A glutamate stood out at the binding site of the target, the ribosomal processing cysteine protease Prp from Bacillota. It projected from a helix at the edge of a largely nonpolar surface, which ran along that helix and onto the neighboring strands.

Target sequence: MVNVTIFKKESCGESYISGFHFSGHAGFAESGKDIVCAGISALVLTTINSIETFTDEHFTCEVEEASGDVQFSLIDIPGEKARLLLDSLVLGVTGIQETYKQYITLNFREV

Starting design, an 84-residue minibinder: NNNNPDSNLRARRQRAMLRMLLEAIKTLAAAAREKHPTSERVAELQRQIAELERALDAAEPSDYDRIRRGLHRVLGGVLAELAR

The two are predicted to dock like this:
Amino acid sequence: MVNVTIFKKESCGESYISGFHFSGHAGFAESGKDIVCAGISALVLTTINSIETFTDEHFTCEVEEASGDVQFSLIDIPGEKARLLLDSLVLGVTGIQETYKQYITLNFREV
Amino acid sequence: NNNNPDSNLRARRQRAMLRMLLEAIKTLAAAAREKHPTSERVAELQRQIAELERALDAAEPSDYDRIRRGLHRVLGGVLAELAR
């Protein structure tokens, strides 16, 4: 089971993604059962790498290798590039979740 | 503050993320192999994955960008084979 929680904040009447938690591990789950986890993992990891490579955002990112848990949090309100990358992540996860509903829990939480 | 210039913390996180991506790609490639057991393209992709795994095992942080680009290329190929 892959669990994705998207954290949202509101500032000055504007809503934005402030972080996310990904729980699930493509390399530690049984072979052949985890292609959904592997796909979501690739999206999550590519999004974080893109934010780090293409933007000047300050963030915390905690990775637990054994469990495959990822906790990502922006420190400040994101610029346009980071907002787009995080919105793109949500778009991709939502699309995969619609096909594989029994394997992915996607939650949104306002903080 | 994980985006701090503390290079040891950043390098360890980046390596962990590369390992997770590699394992995800290995899982997808195994599925592509099952779907297309005689595909020479899938066999070549799996050889490239093995080369990237050896490179990551021996990597210094200066190698991480090169390995990441390799992993993304192979992921694209694996997804194309799964879509066939």

All structures and binding effects were computed, not measured.

The binder began with helix 1 laid along the site. Its Arg13 formed a salt bridge with that glutamate, Glu52, while its Met17 and Met20 lay against the target's Leu45, Val63 and nearby residues. Each round mutated the running best, initially this design.

## Round 1: Leu28Phe

Upon the Leu28Phe mutation, the complex was predicted to form about as readily. Like the leucine, the phenylalanine on helix 1 rested against the target's Ile35 and Ala38, so this patch seemed to accept either nonpolar shape. Elsewhere the binder gained packing against the target's Phe22 and Ile35 but lost it at Ala42 and Asn49. Leucine was retained.

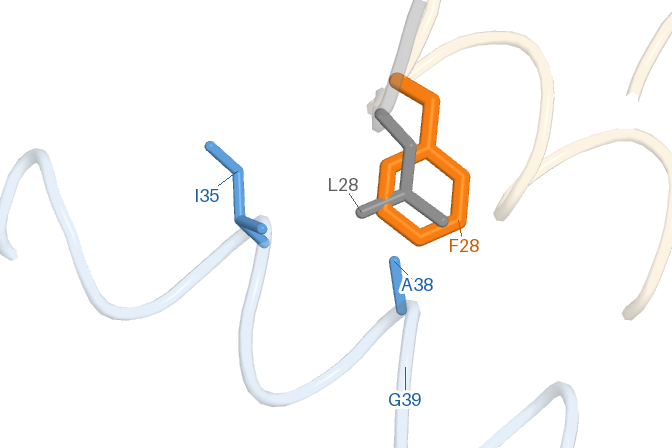
Leu28Phe, with the old side chain in gray, the new one in orange and the target's Ile35, Ala38 and Gly39 in blue. In every panel, a dashed line is a polar contact in that particular model; the text follows the consensus of the predictions, so the two can differ.

## Round 2: Asn2Arg, Ala16Asn and Leu21Val

Computed against the running best, Asn2Arg, Ala16Asn and Leu21Val together were negative for binding. In the binder, loop residue Asn2 had lacked a steady partner, whereas on helix 1 Ala16 had touched the target's Val63 and Glu65, and Leu21 its Ala42. The variant could not be placed reliably and was discarded. A larger polar group at 16 or a shorter side chain at 21 may have spoiled the fit, but the effects were not separated.

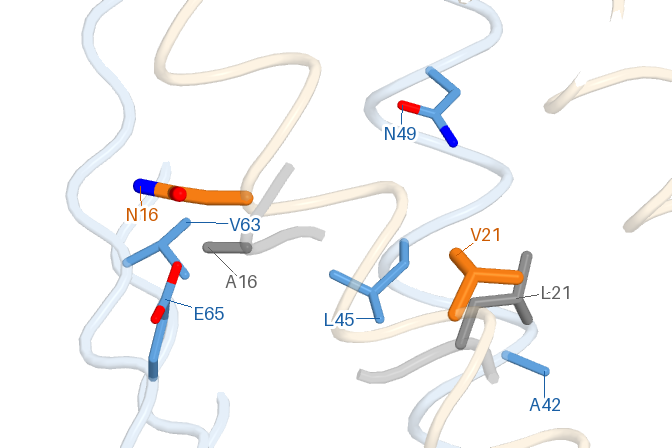
Ala16Asn and Leu21Val beside the target's Ala42, Leu45, Asn49, Val63 and Glu65.

## Round 3: Leu21Phe

Assessed against the target, Leu21Phe showed a loss in predicted affinity. Leucine had met the target helix at Ala42, but phenylalanine gave no dependable binding arrangement. A rigid ring was perhaps too bulky for the space between the helices, and leucine stayed.

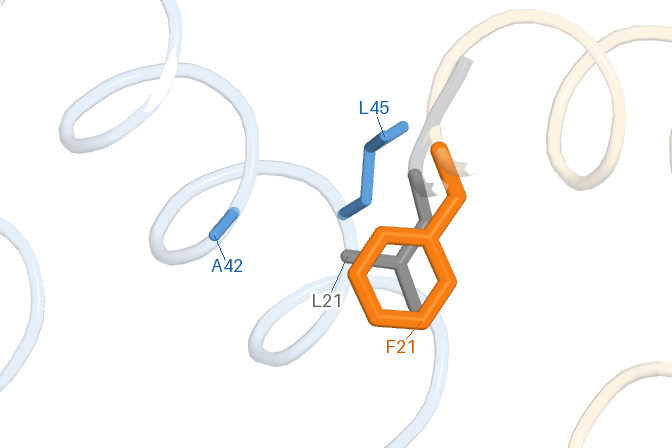
Leu21Phe near the target's Ala42 and Leu45.

## Round 4: Arg13Thr

Arg13Thr appeared inconsequential for modelled binding. The short threonine kept contact with the target's Cys61 but gave up Phe59 and the salt bridge to Glu52. The binder shifted, its Leu21 leaving the target's Ala42 and its Leu9 settling against Ile48, Glu52 and Phe59. This new packing may have offset the losses. The mutation was not kept.

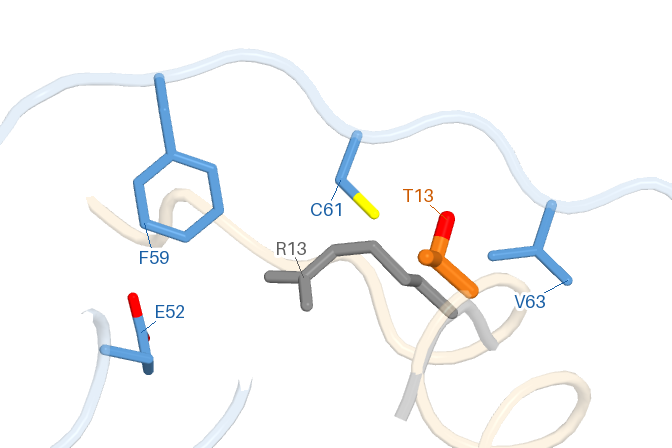
Arg13Thr with the target's Glu52, Phe59, Cys61 and Val63.

## Round 5: Arg10Ile, Ala43Arg and His72Gln

With Arg10Ile, Ala43Arg and His72Gln included, the binder was expected to outbind the running best. Position 10 on helix 1 only grazed the target's Glu52 before and after, and position 43 on helix 2 remained without a steady partner. On helix 3, however, histidine's marginal contact with the target's Thr46 became a hydrogen bond from glutamine. A flexible amide suits a threonine hydroxyl, although that mutation was never tested alone. All three were carried forward.

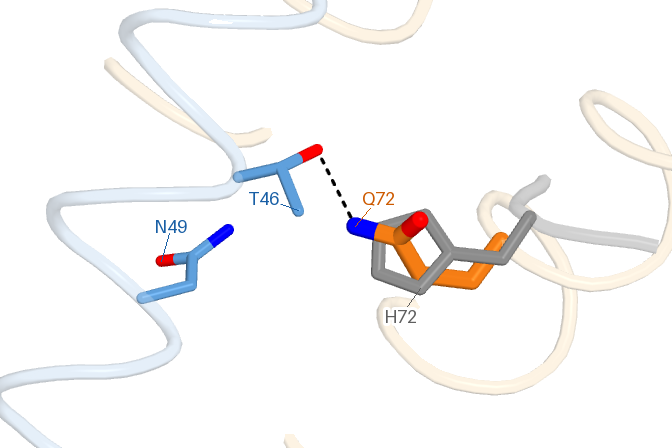
His72Gln beside the target's Thr46 and Asn49.

## Round 6: Gln14Lys

With Gln14Lys, predicted binding went down. In the running best, Gln14 on helix 1 lay against the target's Glu52 and hydrogen-bonded to it. Lysine made a salt bridge instead. Because the binder's Arg13 already paired with that carboxylate, another positive charge may have added too little to replace the amide's fit. Glutamine stayed.

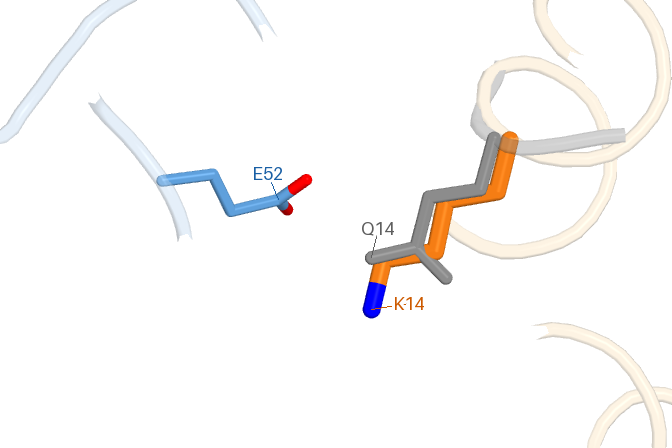
Gln14Lys next to the target's Glu52.

## Round 7: Ile10Ser, Arg43Ala and Glu81Gln

Upon introducing Ile10Ser, Arg43Ala and Glu81Gln, the complex was predicted to form less readily. Serine lost isoleucine's faint touch on the target's Glu52, while positions 43 and 81 had no steady contact in either form. The binder's Asn8 gained interactions with the target's Glu52, Glu57 and His58, but its Arg13 and Gln14 lost their bonds to Glu52, and its Thr27 left the target's Asp34. That exchange may have been unfavorable, though no single mutation could be blamed. The set was dropped.

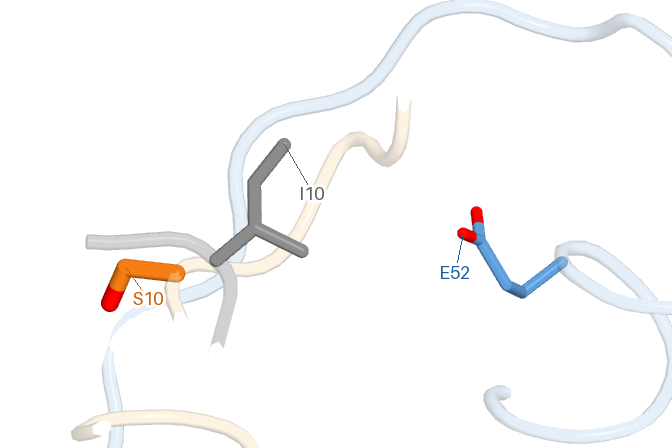
Ile10Ser near the target's Glu52.

## Round 8: Gln14His

Compared with the running best, Gln14His was computed to be negative for binding. Histidine preserved both the hydrogen bond and the packing with the target's Glu52, so the local contacts did not explain the result. Farther away, the binder's Met17, Leu21 and Arg68 lost touch with the target's Val63, Ala42 and Asn49, respectively, suggesting that the ring altered how the binder sat. Glutamine again stayed.

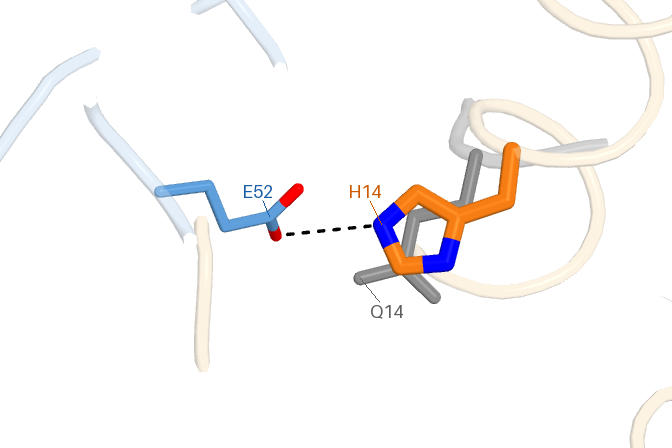
Gln14His next to the target's Glu52.

## Round 9: Arg13Asn, Leu21Phe and Leu28His

The variant combining Arg13Asn, Leu21Phe and Leu28His showed a large loss in predicted affinity. The original residues had spanned the target site, from Glu52 and the adjacent strand through Ala42 to Ile35 and Ala38. No reliable placement emerged without them. Leu21Phe had already been unfavorable alone, and removing a charge at 13 or adding polarity at 28 may have compounded the damage. None was kept.

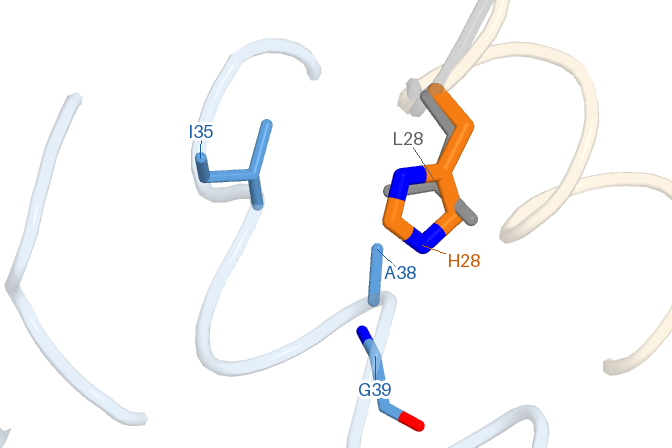
Leu28His, overlaid on the earlier design's pose, with the target's Ile35, Ala38 and Gly39.

## Round 10: Ala24Met

Ala24Met appeared strongly detrimental to modelled binding. The alanine on helix 1 had sat against the target's Ala38, and with methionine the binder's position became uncertain. Facing alanines let helices approach closely, so a long side chain probably had nowhere to go. Alanine was retained.

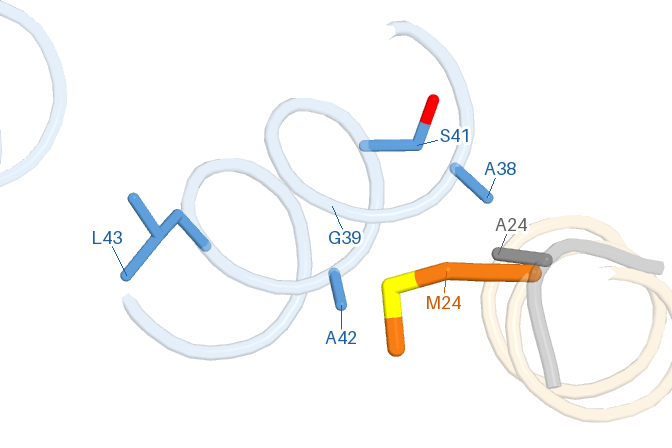
Ala24Met, overlaid on the earlier design's pose, with the target's Ala38, Gly39, Ser41, Ala42 and Leu43.

## Round 11: Leu18Asn

As long as it carried Leu18Asn, the binder was expected to outbind the running best. Neither residue at this helix 1 position held a steady target contact. Elsewhere, the binder's Leu21 gained packing against the target's Leu45 and its Gln72 against Thr46, while its Met17 lost Val63. The benefit was presumably indirect, perhaps a small resettling of the helices. The mutation was carried forward.

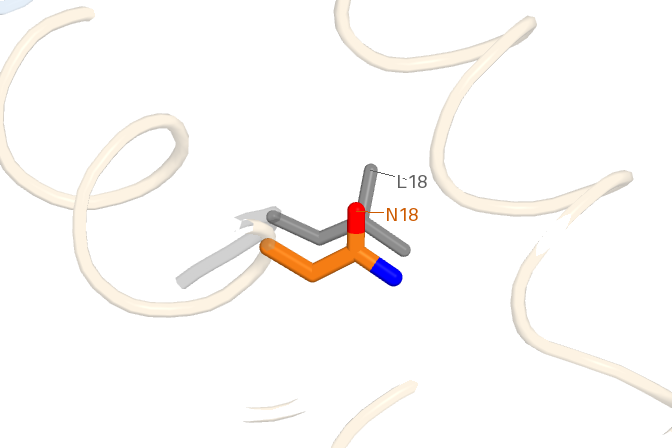
Leu18Asn, with no target residue close enough to draw.

## Round 12: Glu81Ala

With Glu81Ala, predicted binding went up. This position near the end of helix 3 had no steady target partner before or after, so contacts offered no explanation. Alanine favors helices and may have steadied this one. Glutamine had also removed the charge here in round 7, but its own effect was unknown. Glu81Ala joined the running best.

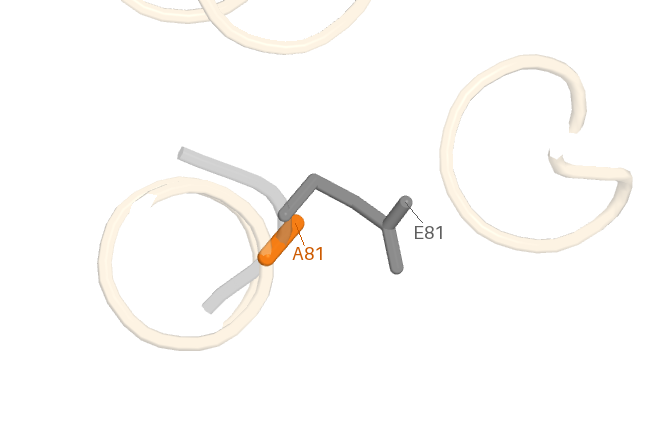
Glu81Ala, with no target residue near enough to show.

## Round 13: Arg68Leu

Upon the Arg68Leu mutation, the complex was predicted to form far less readily. Arginine had reached from helix 3 across the target's Asn49 to hydrogen-bond with Thr53. Leucine still touched Asn49 but could not make that bond, and the binder's Gln72 lost its packing against the target's Thr46. This polar face of the target helix seemed to need a long hydrogen-bonding partner. Arginine stayed.

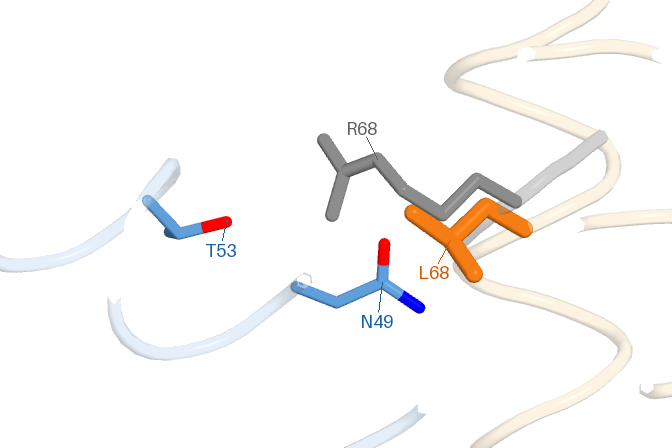
Arg68Leu beside the target's Asn49 and Thr53.

## Round 14: Arg13Thr

Computed against the updated running best, Arg13Thr was again flat for binding. Threonine lost the target's Glu52 and Phe59, but hydrogen-bonded to the backbone of Cys61 and nestled against Cys61 and Val63. The binder's Leu9 took up the contact with Phe59. As in round 4, other interactions apparently stood in for the salt bridge. The running best was unchanged.

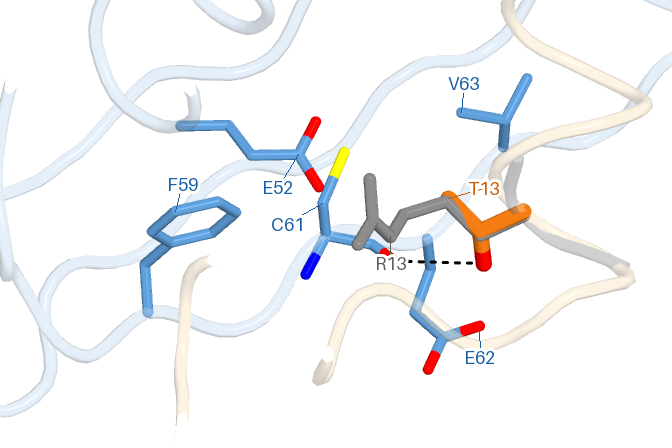
Arg13Thr with the target's Glu52, Phe59, Cys61, Glu62 and Val63.

## Round 15: Arg19Asn

Assessed against the target, Arg19Asn showed essentially no change in predicted affinity. Both side chains leaned from helix 1 onto the target's Glu65, and asparagine added a hydrogen bond to it. On a loop, where water can compete, that bond may have been worth no more than the charge given up. Arginine was retained.

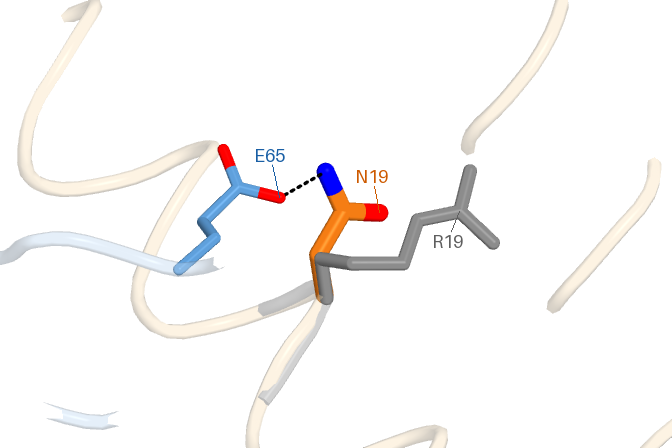
Arg19Asn next to the target's Glu65.

## Round 16: Gly76Pro

Gly76Pro appeared beneficial to modelled binding. Neither residue at this helix 3 position touched the target steadily, leaving the gain unexplained by contacts. Proline usually disrupts a helix, but in place of a flexible glycine it may have imposed a useful bend or restraint. The mutation was kept.

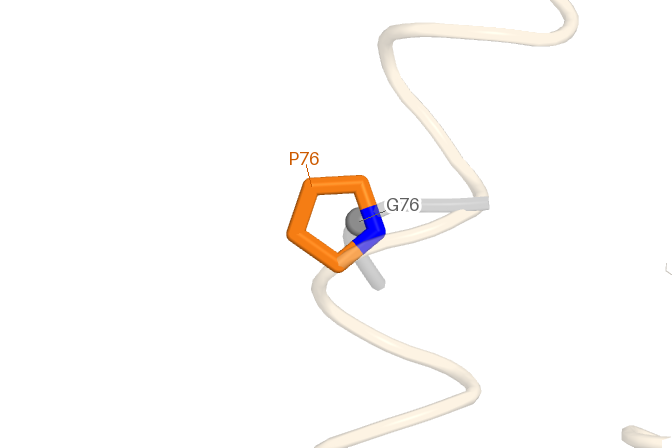
Gly76Pro, with no target residue within drawing range.

## The final design

The design from round 16 was the overall best and was predicted to bind far better than the start. It carried Arg10Ile, Leu18Asn, Ala43Arg, His72Gln, Gly76Pro and Glu81Ala, and its interface was modelled with confidence.

Final sequence: NNNNPDSNLIARRQRAMNRMLLEAIKTLAAAAREKHPTSERVRELQRQIAELERALDAAEPSDYDRIRRGLQRVLPGVLAALAR

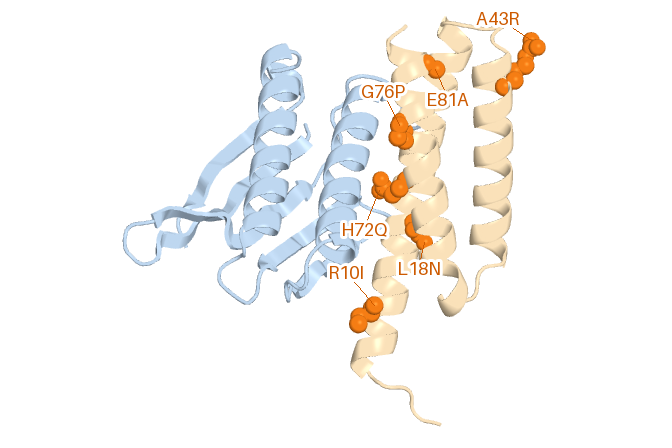
The final complex, with the target in pale blue, the binder in pale orange and the side chains that differ from the start as orange spheres.

## What the predictions favored

The predictions favored a closely fitted nonpolar face on binder helix 1. Ala16, Met17 and Met20 covered the target's Leu45, Ile48, Val63 and Val70, although the methionines were never varied. Along the target helix from Ile35 to Leu45, the preferred binder residues were leucine at 21, a small alanine at 24, and leucine or phenylalanine at 28. Nearby, the binder's Thr27 hydrogen-bonded to the backbone of the target's Gly32.

The polar edge favored hydrogen-bonding side chains, with the binder's Gln14, Arg68 and Gln72 able to reach the target's Glu52, Thr53 and Thr46, respectively, though the Gln14 contact was not a steady part of the final interface. Binder position 13 accepted arginine or threonine, and 19 arginine or asparagine. Asn18, Pro76 and Ala81 showed that binder residues outside the interface could also improve predicted binding.

The changes to avoid, according to these predictions, were added bulk at binder positions 21 and 24, lysine or histidine at 14, and a nonpolar replacement for Arg68.